The target is a DUF1905 domain-containing protein from Sulfolobaceae, and the sequence used may be a single domain of it.

Target sequence: MGLIEDLQRRIIIPEVKITKYSNGTFWIFIPERFKELIPKVAIAKLYIVNDKEEYLEVGEVHIVKANNKNKAVRLPKRLAYKWEELYSKKIQLILVLEKSF

Starting nanobody (VHH) sequence: EVQLQASGGGFVQPGGSLRLSCAASGSGFRLYTIGWFRQAPGKEREFVSAINGLPDYKSYYADSVKGRFTISRDNSKNTVYLQMNSLRAEDTATYYCAPIRYGLRLSEYDYWGQGTQVTVSS

Predicted complex (target, then binder):
């Protein structure tokens, strides 16, 4: 896969926060300015970069419509202890869109 | 915003080796694909090599340098390296590094810095 093709699949979101819900789920809402870079139905590999520049390789996630206006990613429950640590902090995302269609 | 500075150029004979460094300051170094570009006098600036910011560190090379140049990154030093082996006269150029933001639409880049001169001559 060439450089241009790989760059087109890679979306960097430099500043977001994890949202914690009372039911114990954790979500990231995609800022509106990145909305047009993401297809309506998307599967991606997610990397989170914390405030110490440490990478967390989250793995495959689904980008979904969260409400009528926003897209979001539900974070996996198996890593809830990590989300509990991170949800109060500013983080960065790397989404690599999967070409698995 | 990341700021990049190229260094390590010099004068070398054909067949020789040099290692260029691209040192970063500012924030977000790990996020960016970092590219090396070069420009010889009277020629257009051209892509040489790039390395992504993902943990797999996938690397990319122009056909003219494949097998001779190796790009790498050391995140603990916020630095990208270009190891240039088997150098040829046609590798003579000013070498620049930059974050890849606009793909290879080089006219959209507003700052290239001073670059580092590589001269290959017998």
């Amino acid at each position: 896969m060439g450089l241009i093709e790989d760059l087109q699949r890679r979306i960097i979101i430099p500043e977001v926060k994890i949202t914690k819900y009372s039911n114990g789920t954790f979500w990231i809402f995609i800022p509106e300015r990145f909305k047009e870079l993401i297809p309506k139905v998307a599967i991606a590999k997610l990397y989170i970069v914390n405030d110490k520049e440490e990478y967390l390789e989250v793995g495959e996630v689904h980008i979904v419509k969260a409400n009528n206006k926003n897209k979001a990613v539900r974070l996996p429950k198996r890593l809830a202890y990590k989300w509990e640590e991170l949800y109060s902090k500013k983080i960065q995302l790397i989404l690599v869109l999967e070409k698995s269609f | 915003e990341v700021q990049l500075q190229a260094s390590g150029g010099g004068f070398v004979q054909p067949g020789g080796s040099l290692r260029l460094s691209c040192a970063a300051s500012g924030s977000g170094f790990r996020l960016y694909t970092i590219g090396w570009f070069r420009q010889a006098p009277g020629k257009e600036r051209e892509f040489v090599s790039a390395i992504n910011g993902l943990p797999d560190y996938k690397s990319y090379y122009a056909d003219s340098v494949k097998g001779r140049f190796t790009i790498s990154r050391d995140n603990s030093k916020n630095t990208v390296y270009l190891q240039m082996n088997s150098l040829r006269a046609e590798d003579t150029a000013t070498y620049y590094c930059a974050p890849i933001r606009y793909g290879l639409r080089l006219s959209e880049y507003d700052y290239w810095g001073q670059g580092t001169q590589v001269t290959v001559s017998s």

The site spans the target's N-terminal helix (Leu3, Ile4, Leu7, Gln8), the following strand (Arg10 to Glu15) and further strand residues, including Tyr47, Glu53, Tyr55, Gln92 and Ile94. Initially, CDR1 and part of CDR2 meet the strands, while binder Phe47, Ala50, Lys58, Tyr60 and Ile100 face the helix. All structures and binding effects described here are computed, and none has been measured. Each candidate is made from and compared with the running best, which is at first the starting design.

## Candidate 1

Leu106→Ile, in CDR3, is predicted to be neutral. Neither isomer makes a persistent contact with the target, which may explain why moving the side-chain branch matters little. Binder Tyr102 gains packing against target Gln8 without evident benefit, and the starting design remains the running best.

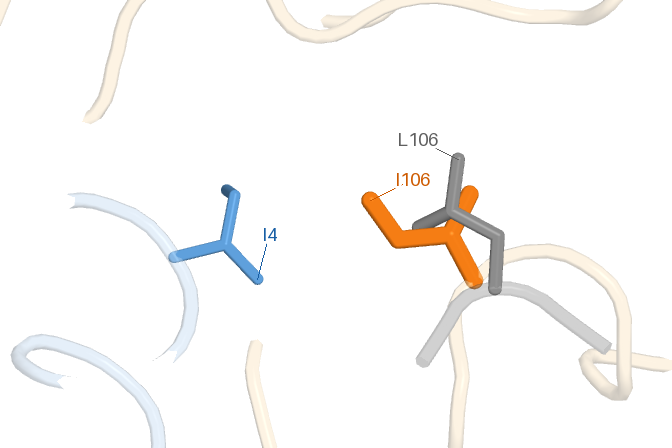
Leu106→Ile near target Ile4, with the old binder overlaid on the new pose, the old side chain gray, the new one orange and the target residue blue. These views use one predicted model apiece and draw its polar contacts as dashes; the discussion ignores those that don't recur across predictions.

## Candidate 2

With Leu54→Asp in CDR2, computed binding goes down sharply. The leucine lies against target Arg10, Tyr47, Ile94 and Val96, whereas the aspartate variant cannot be placed reliably on the target. Burying a carboxylate on this largely nonpolar patch is probably costly, even with an arginine nearby. The substitution is discarded.

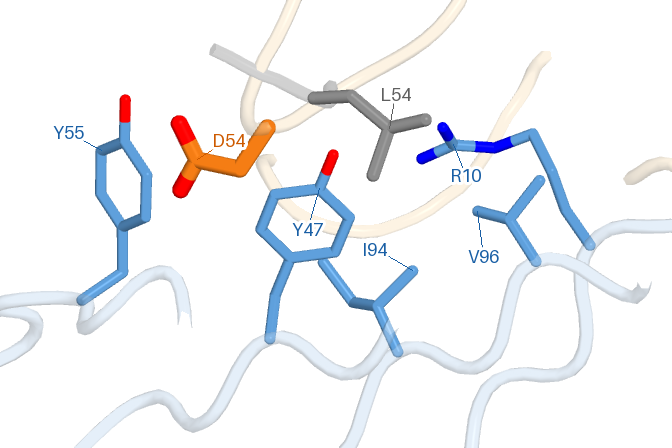
Leu54→Asp with target Arg10, Tyr47, Tyr55, Ile94 and Val96.

## Candidate 3

Ile100→Asn, in CDR3, is expected to leave affinity about the same. The isoleucine's contact with target Leu7 disappears, and the polar asparagine finds no lasting partner. The pose shifts: binder Tyr60 leaves target Leu3, but binder Leu54 and Tyr102 reach target Tyr55 and Phe34, respectively, and binder Arg101 pairs its backbone with target Ile12. These changes may offset one another. The running best is unchanged.

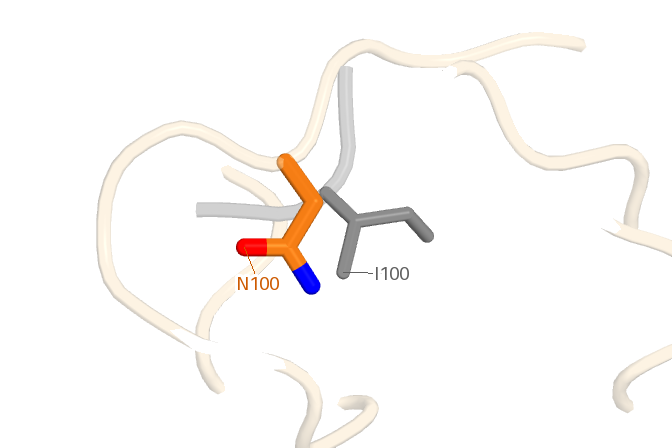
Ile100→Asn, with the old binder overlaid on the new pose and no target residue close enough to draw.

## Candidate 4

The CDR3 substitution Tyr102→Gly is predicted to be beneficial. The tyrosine has no stable contact, and the glycine only grazes target Leu7, Gln8, Arg10, Ile11 and Leu37. However, binder Arg101 gains a backbone hydrogen bond with target Ile12, and binder Leu106 and Leu54 settle against target Gln8 and Tyr55, although binder Ile100 leaves target Leu7. A small, flexible residue plausibly lets the loop fit more closely. Gly102 is carried forward.

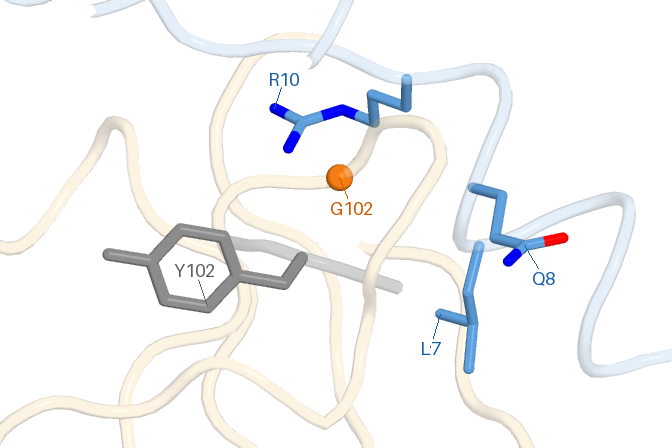
Tyr102→Gly with target Leu7, Gln8 and Arg10, the old binder overlaid on the new pose.

## Candidate 5

Lys58→Tyr, in CDR2, leaves computed binding essentially level. The lysine's salt bridge to target Asp6 is lost, and the tyrosine supplies no steady replacement. Binder Tyr60 also releases Asp6, and binder Arg101 loses its backbone bond. New packing of binder Phe47 and Ile100 against target Ile4 and Leu7 may compensate. Lys58 stays.

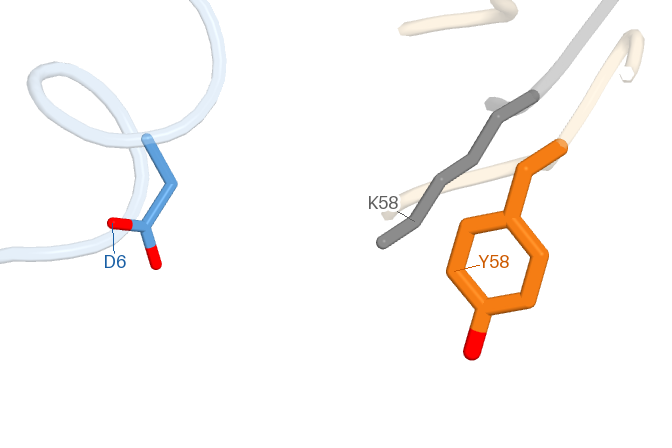
Lys58→Tyr beside target Asp6.

## Candidate 6

For Leu54→Ile in CDR2, the predicted effect is neutral. Both residues hydrogen-bond to target Arg10 through the backbone and touch target Tyr55, and isoleucine adds target Val49 and Ile94. Elsewhere, binder Leu31 reaches target Val49, while binder Tyr60 loses its bond to target Asp6 and binder Leu106 leaves target Gln8. A similar hydrophobe seems tolerated in this setting, but it is not adopted.

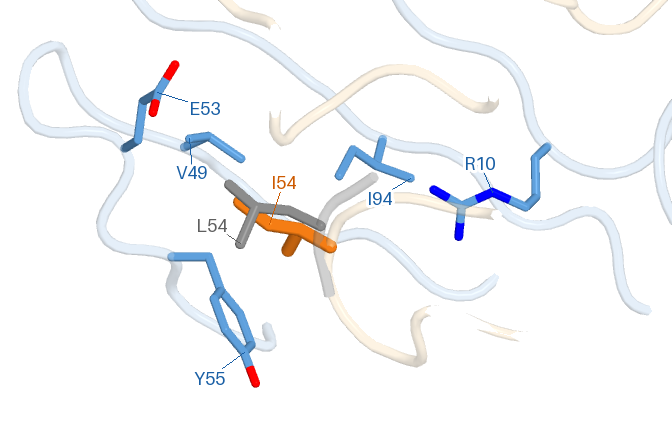
Leu54→Ile with target Arg10, Val49, Glu53, Tyr55 and Ile94.

## Candidate 7

Tyr32→Arg in CDR1 and Gly53→Ser in CDR2 are together expected to have little effect on affinity. Arg32 gives up the tyrosine's packing against target Ile12, while Ser53 hydrogen-bonds to target Arg10, which the glycine only skims. As the pose shifts, binder Leu31 loses its contacts with Arg10 and Ile12, and CDR1 forms new backbone bonds to target Glu53 and Tyr55. The exchange appears balanced, and neither substitution is kept.

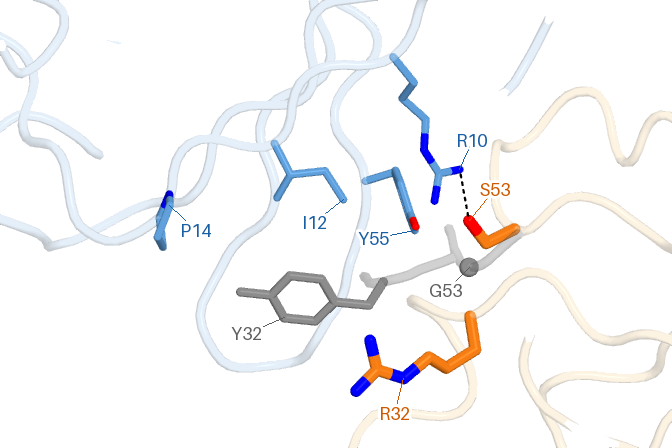
Gly53→Ser and Tyr32→Arg with target Arg10, Ile12, Pro14 and Tyr55.

## Candidate 8

The candidate carrying Leu31→Tyr in CDR1 is predicted to bind far worse. Leu31 fits against target Ile12 and Gln92 while its backbone hydrogen-bonds to target Arg10. No dependable pose emerges with tyrosine, so the cause is uncertain, but its larger, rigid ring may not fit the same space. Leu31 is retained.

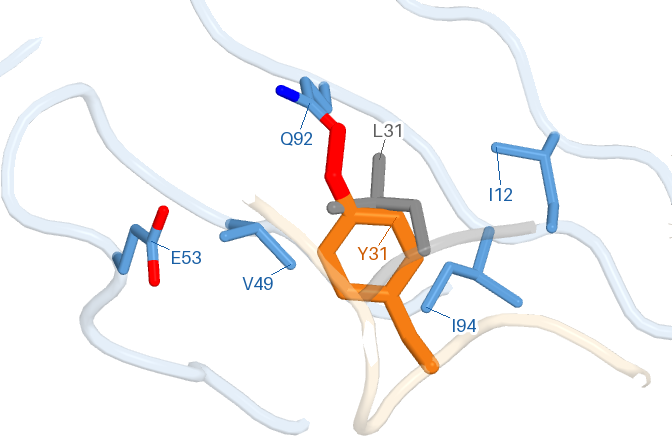
Leu31→Tyr with target Ile12, Val49, Glu53, Gln92 and Ile94.

## Candidate 9

Combining Gly28→Tyr in CDR1 with Ile100→Phe in CDR3 is expected to enhance affinity. Where the glycine merely brushes target Glu53, Tyr28 lies against target Pro14, Glu15 and Gln92 and hydrogen-bonds to Glu15. Phe100 reaches target Leu7, which the isoleucine no longer holds, and binder Phe47 gains target Ile4. Both new rings appear to cover unused surface, though their contributions cannot be separated. The pair enters the running best.

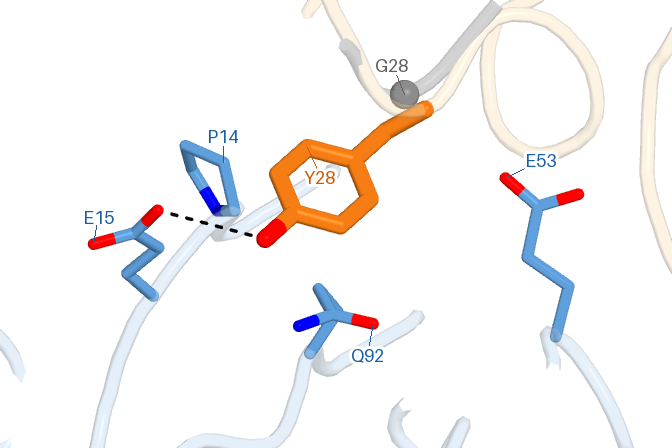
Gly28→Tyr with target Pro14, Glu15, Glu53 and Gln92.

## Candidate 10

Ala50→Val, in CDR2, is predicted to be deleterious. Alanine packs against target Leu7, yet the larger valine makes only glancing contact with target Leu3 and Leu7. Binder Leu31 and Thr33 lose their hydrogen bonds to target Arg10, and binder Phe47 leaves target Ile4. The branched side chain may hold the helix away and disturb the wider interface. Ala50 stays.

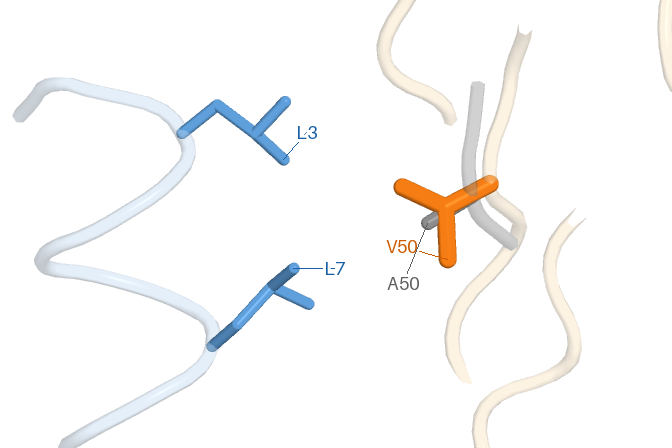
Ala50→Val with target Leu3 and Leu7.

## Candidate 11

With Tyr32→Leu in CDR1 and the reversion Gly102→Tyr in CDR3, computed binding goes down. Leu32 keeps little of the tyrosine's contact with target Ile12. Tyr102 replaces the glycine's light touches with packing against target Ile11, Leu37, Pro39 and Leu97, but binder Gly103 loses its backbone bond with target Gln8, and binder Tyr28 disengages from target Glu15. The added packing apparently fails to repay these losses. Either substitution could be responsible, and both are dropped.

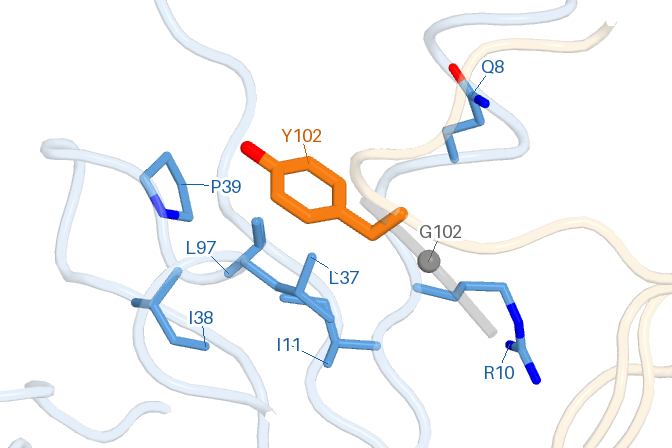
Gly102→Tyr among target residues including Gln8, Ile11, Leu37, Pro39 and Leu97.

## Candidate 12

Gly102→Leu, in CDR3, is expected to reduce affinity greatly. The glycine sits lightly against target Gln8, Arg10, Ile11 and Leu37, whereas leucine retains only a faint contact with Leu37. The backbone bond between binder Gly103 and target Gln8 is again lost, suggesting that a bulky side chain here keeps the loop from its favored position. Gly102 is retained.

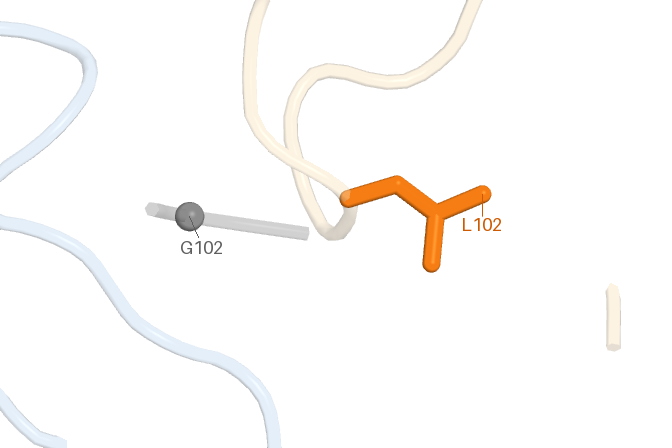
Gly102→Leu, with the old binder overlaid on the new pose and no target residue near enough to show.

## Candidate 13

With Arg30→Ser in CDR1, the nanobody is predicted to bind better. In the running best, the arginine rests against target Glu53 without forming a salt bridge, while serine makes a hydrogen bond to it. A short hydroxyl group may engage the carboxylate at less cost than ordering a long, flexible side chain. Ser30 is carried forward.

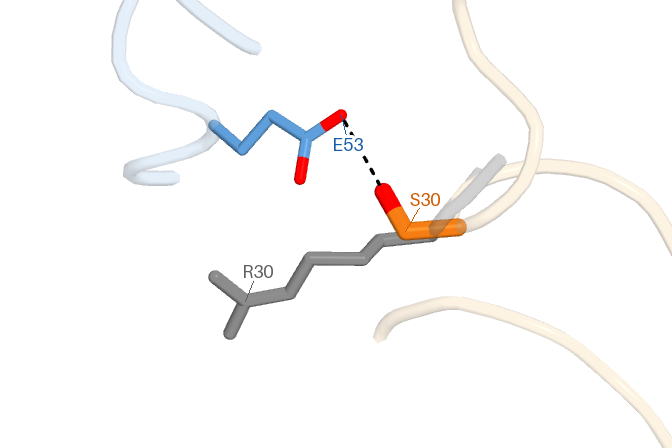
Arg30→Ser beside target Glu53.

## Candidate 14

Tyr28→Pro in CDR1, paired with Leu54→Ile in CDR2, is predicted to be deleterious. Proline touches target Glu53 but forfeits the tyrosine's contacts with target Pro14, Glu15 and Gln92, including the hydrogen bond. Ile54 preserves the leucine's contacts and adds target Val49, Glu53 and Ile94. Because Leu54→Ile alone is predicted to be neutral in an earlier background, losing Tyr28 is the likelier cause. Neither substitution is kept.

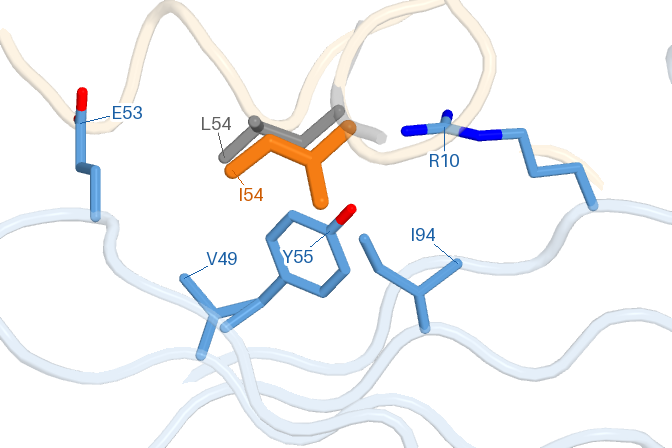
Leu54→Ile amid target Arg10, Val49, Glu53, Tyr55 and Ile94.

## Candidate 15

Pro55→Phe, in CDR2, makes no appreciable difference to computed binding. Both residues lie against target Tyr47 and Tyr55, and phenylalanine also reaches target Ile94. Binder Lys58 and Tyr60 regain target Asp6, and binder Leu104 forms a backbone bond with target Leu37. The contacts do not explain why these gains bring no advantage. Pro55 stays.

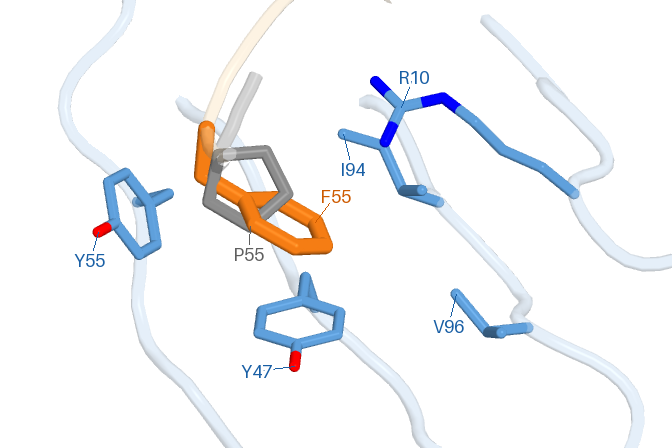
Pro55→Phe with target Arg10, Tyr47, Tyr55, Ile94 and Val96.

## Candidate 16

When Asn52→Gln in CDR2 accompanies Leu104→Arg in CDR3, computed binding goes up. Gln52 packs against target Arg10, as the asparagine does. Arg104 loses the leucine's backbone bond to target Gln8 and only grazes target Pro39. Elsewhere, binder Leu106 gains target Ile4 and binder Tyr109 hydrogen-bonds to Gln8, while some packing on target Leu7 and Tyr55 is lost. The benefit may come indirectly from a rearranged CDR3, and it cannot be assigned to either substitution. Both are carried forward.

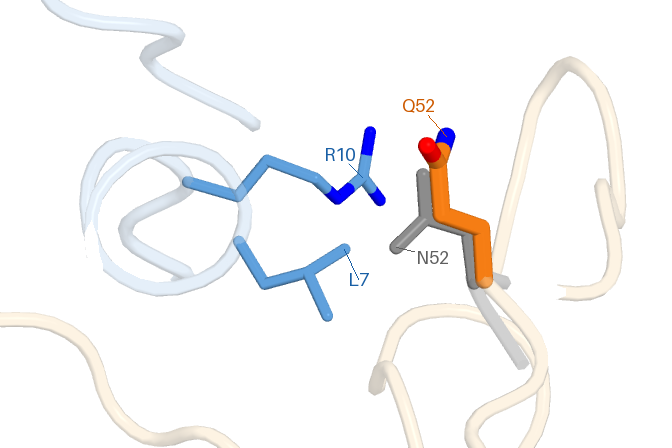
Asn52→Gln with target Leu7 and Arg10.

## Candidate 17

Tyr32→Leu in CDR1 and Tyr109→Leu in CDR3 are jointly expected to reduce affinity. Tyr32 packs against target Ile12, and Tyr109 both touches and hydrogen-bonds to target Gln8. Neither leucine keeps a lasting contact, presumably for want of reach and, at position 109, a hydroxyl. Renewed packing of binder Phe47 and Ala50 on target Leu7 does not appear to compensate. The individual effects are unresolved, and the pair is discarded.

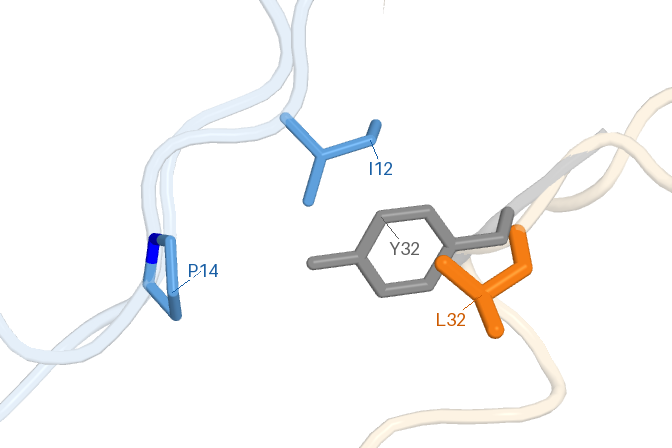
Tyr32→Leu with target Ile12 and Pro14.

## Final design and target preferences

Candidate 16 is the overall best, carrying Gly28→Tyr, Arg30→Ser, Asn52→Gln, Ile100→Phe, Tyr102→Gly and Leu104→Arg. It is predicted to bind far better than the starting design, and its interface is modelled with confidence.

Final sequence: EVQLQASGGGFVQPGGSLRLSCAASGSYFSLYTIGWFRQAPGKEREFVSAIQGLPDYKSYYADSVKGRFTISRDNSKNTVYLQMNSLRAEDTATYYCAPFRGGRRLSEYDYWGQGTQVTVSS

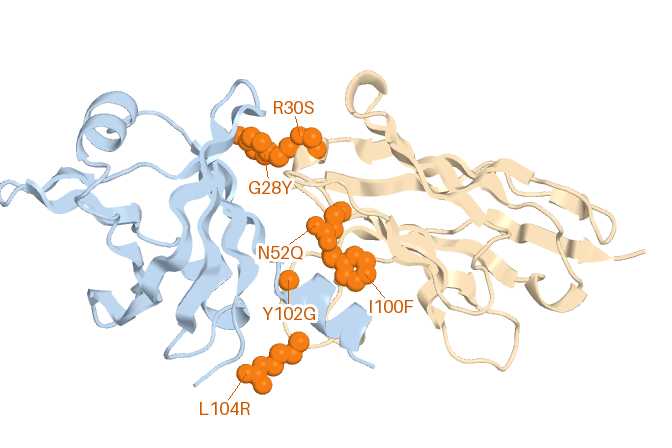
The final complex, with the target pale blue, the binder pale orange and the side chains that differ from the start as orange spheres.

Along the target's strands, the predictions favor a hydrogen-bonding aromatic at binder position 28, facing target Pro14, Glu15 and Gln92, and a short polar residue at position 30, facing target Glu53. Binder Leu31 and Tyr32 cover target Ile12, while binder Pro55 meets target Tyr47 and Tyr55, where phenylalanine is also tolerated. Target Arg10 is a polar focus, hydrogen-bonded by binder Thr33 and the backbones of binder Leu31 and Leu54, with binder Gln52 packed alongside.

On the helix, the predictions favor hydrophobic cover for target Leu3, Ile4 and Leu7, supplied by binder Phe47, Tyr60, Phe100 and Leu106, with a small residue at position 50. Glycine at binder position 102 appears to let the CDR3 backbone bond to target Gln8, which binder Tyr109 also engages.

The predictions disfavor aspartate in place of an aliphatic residue at binder position 54, and added bulk at positions 31, 50 and 102. They also argue against replacing the tyrosines at positions 28, 32 and 109, although that evidence comes from paired substitutions, and one pair that removes Tyr32 is predicted to be neutral.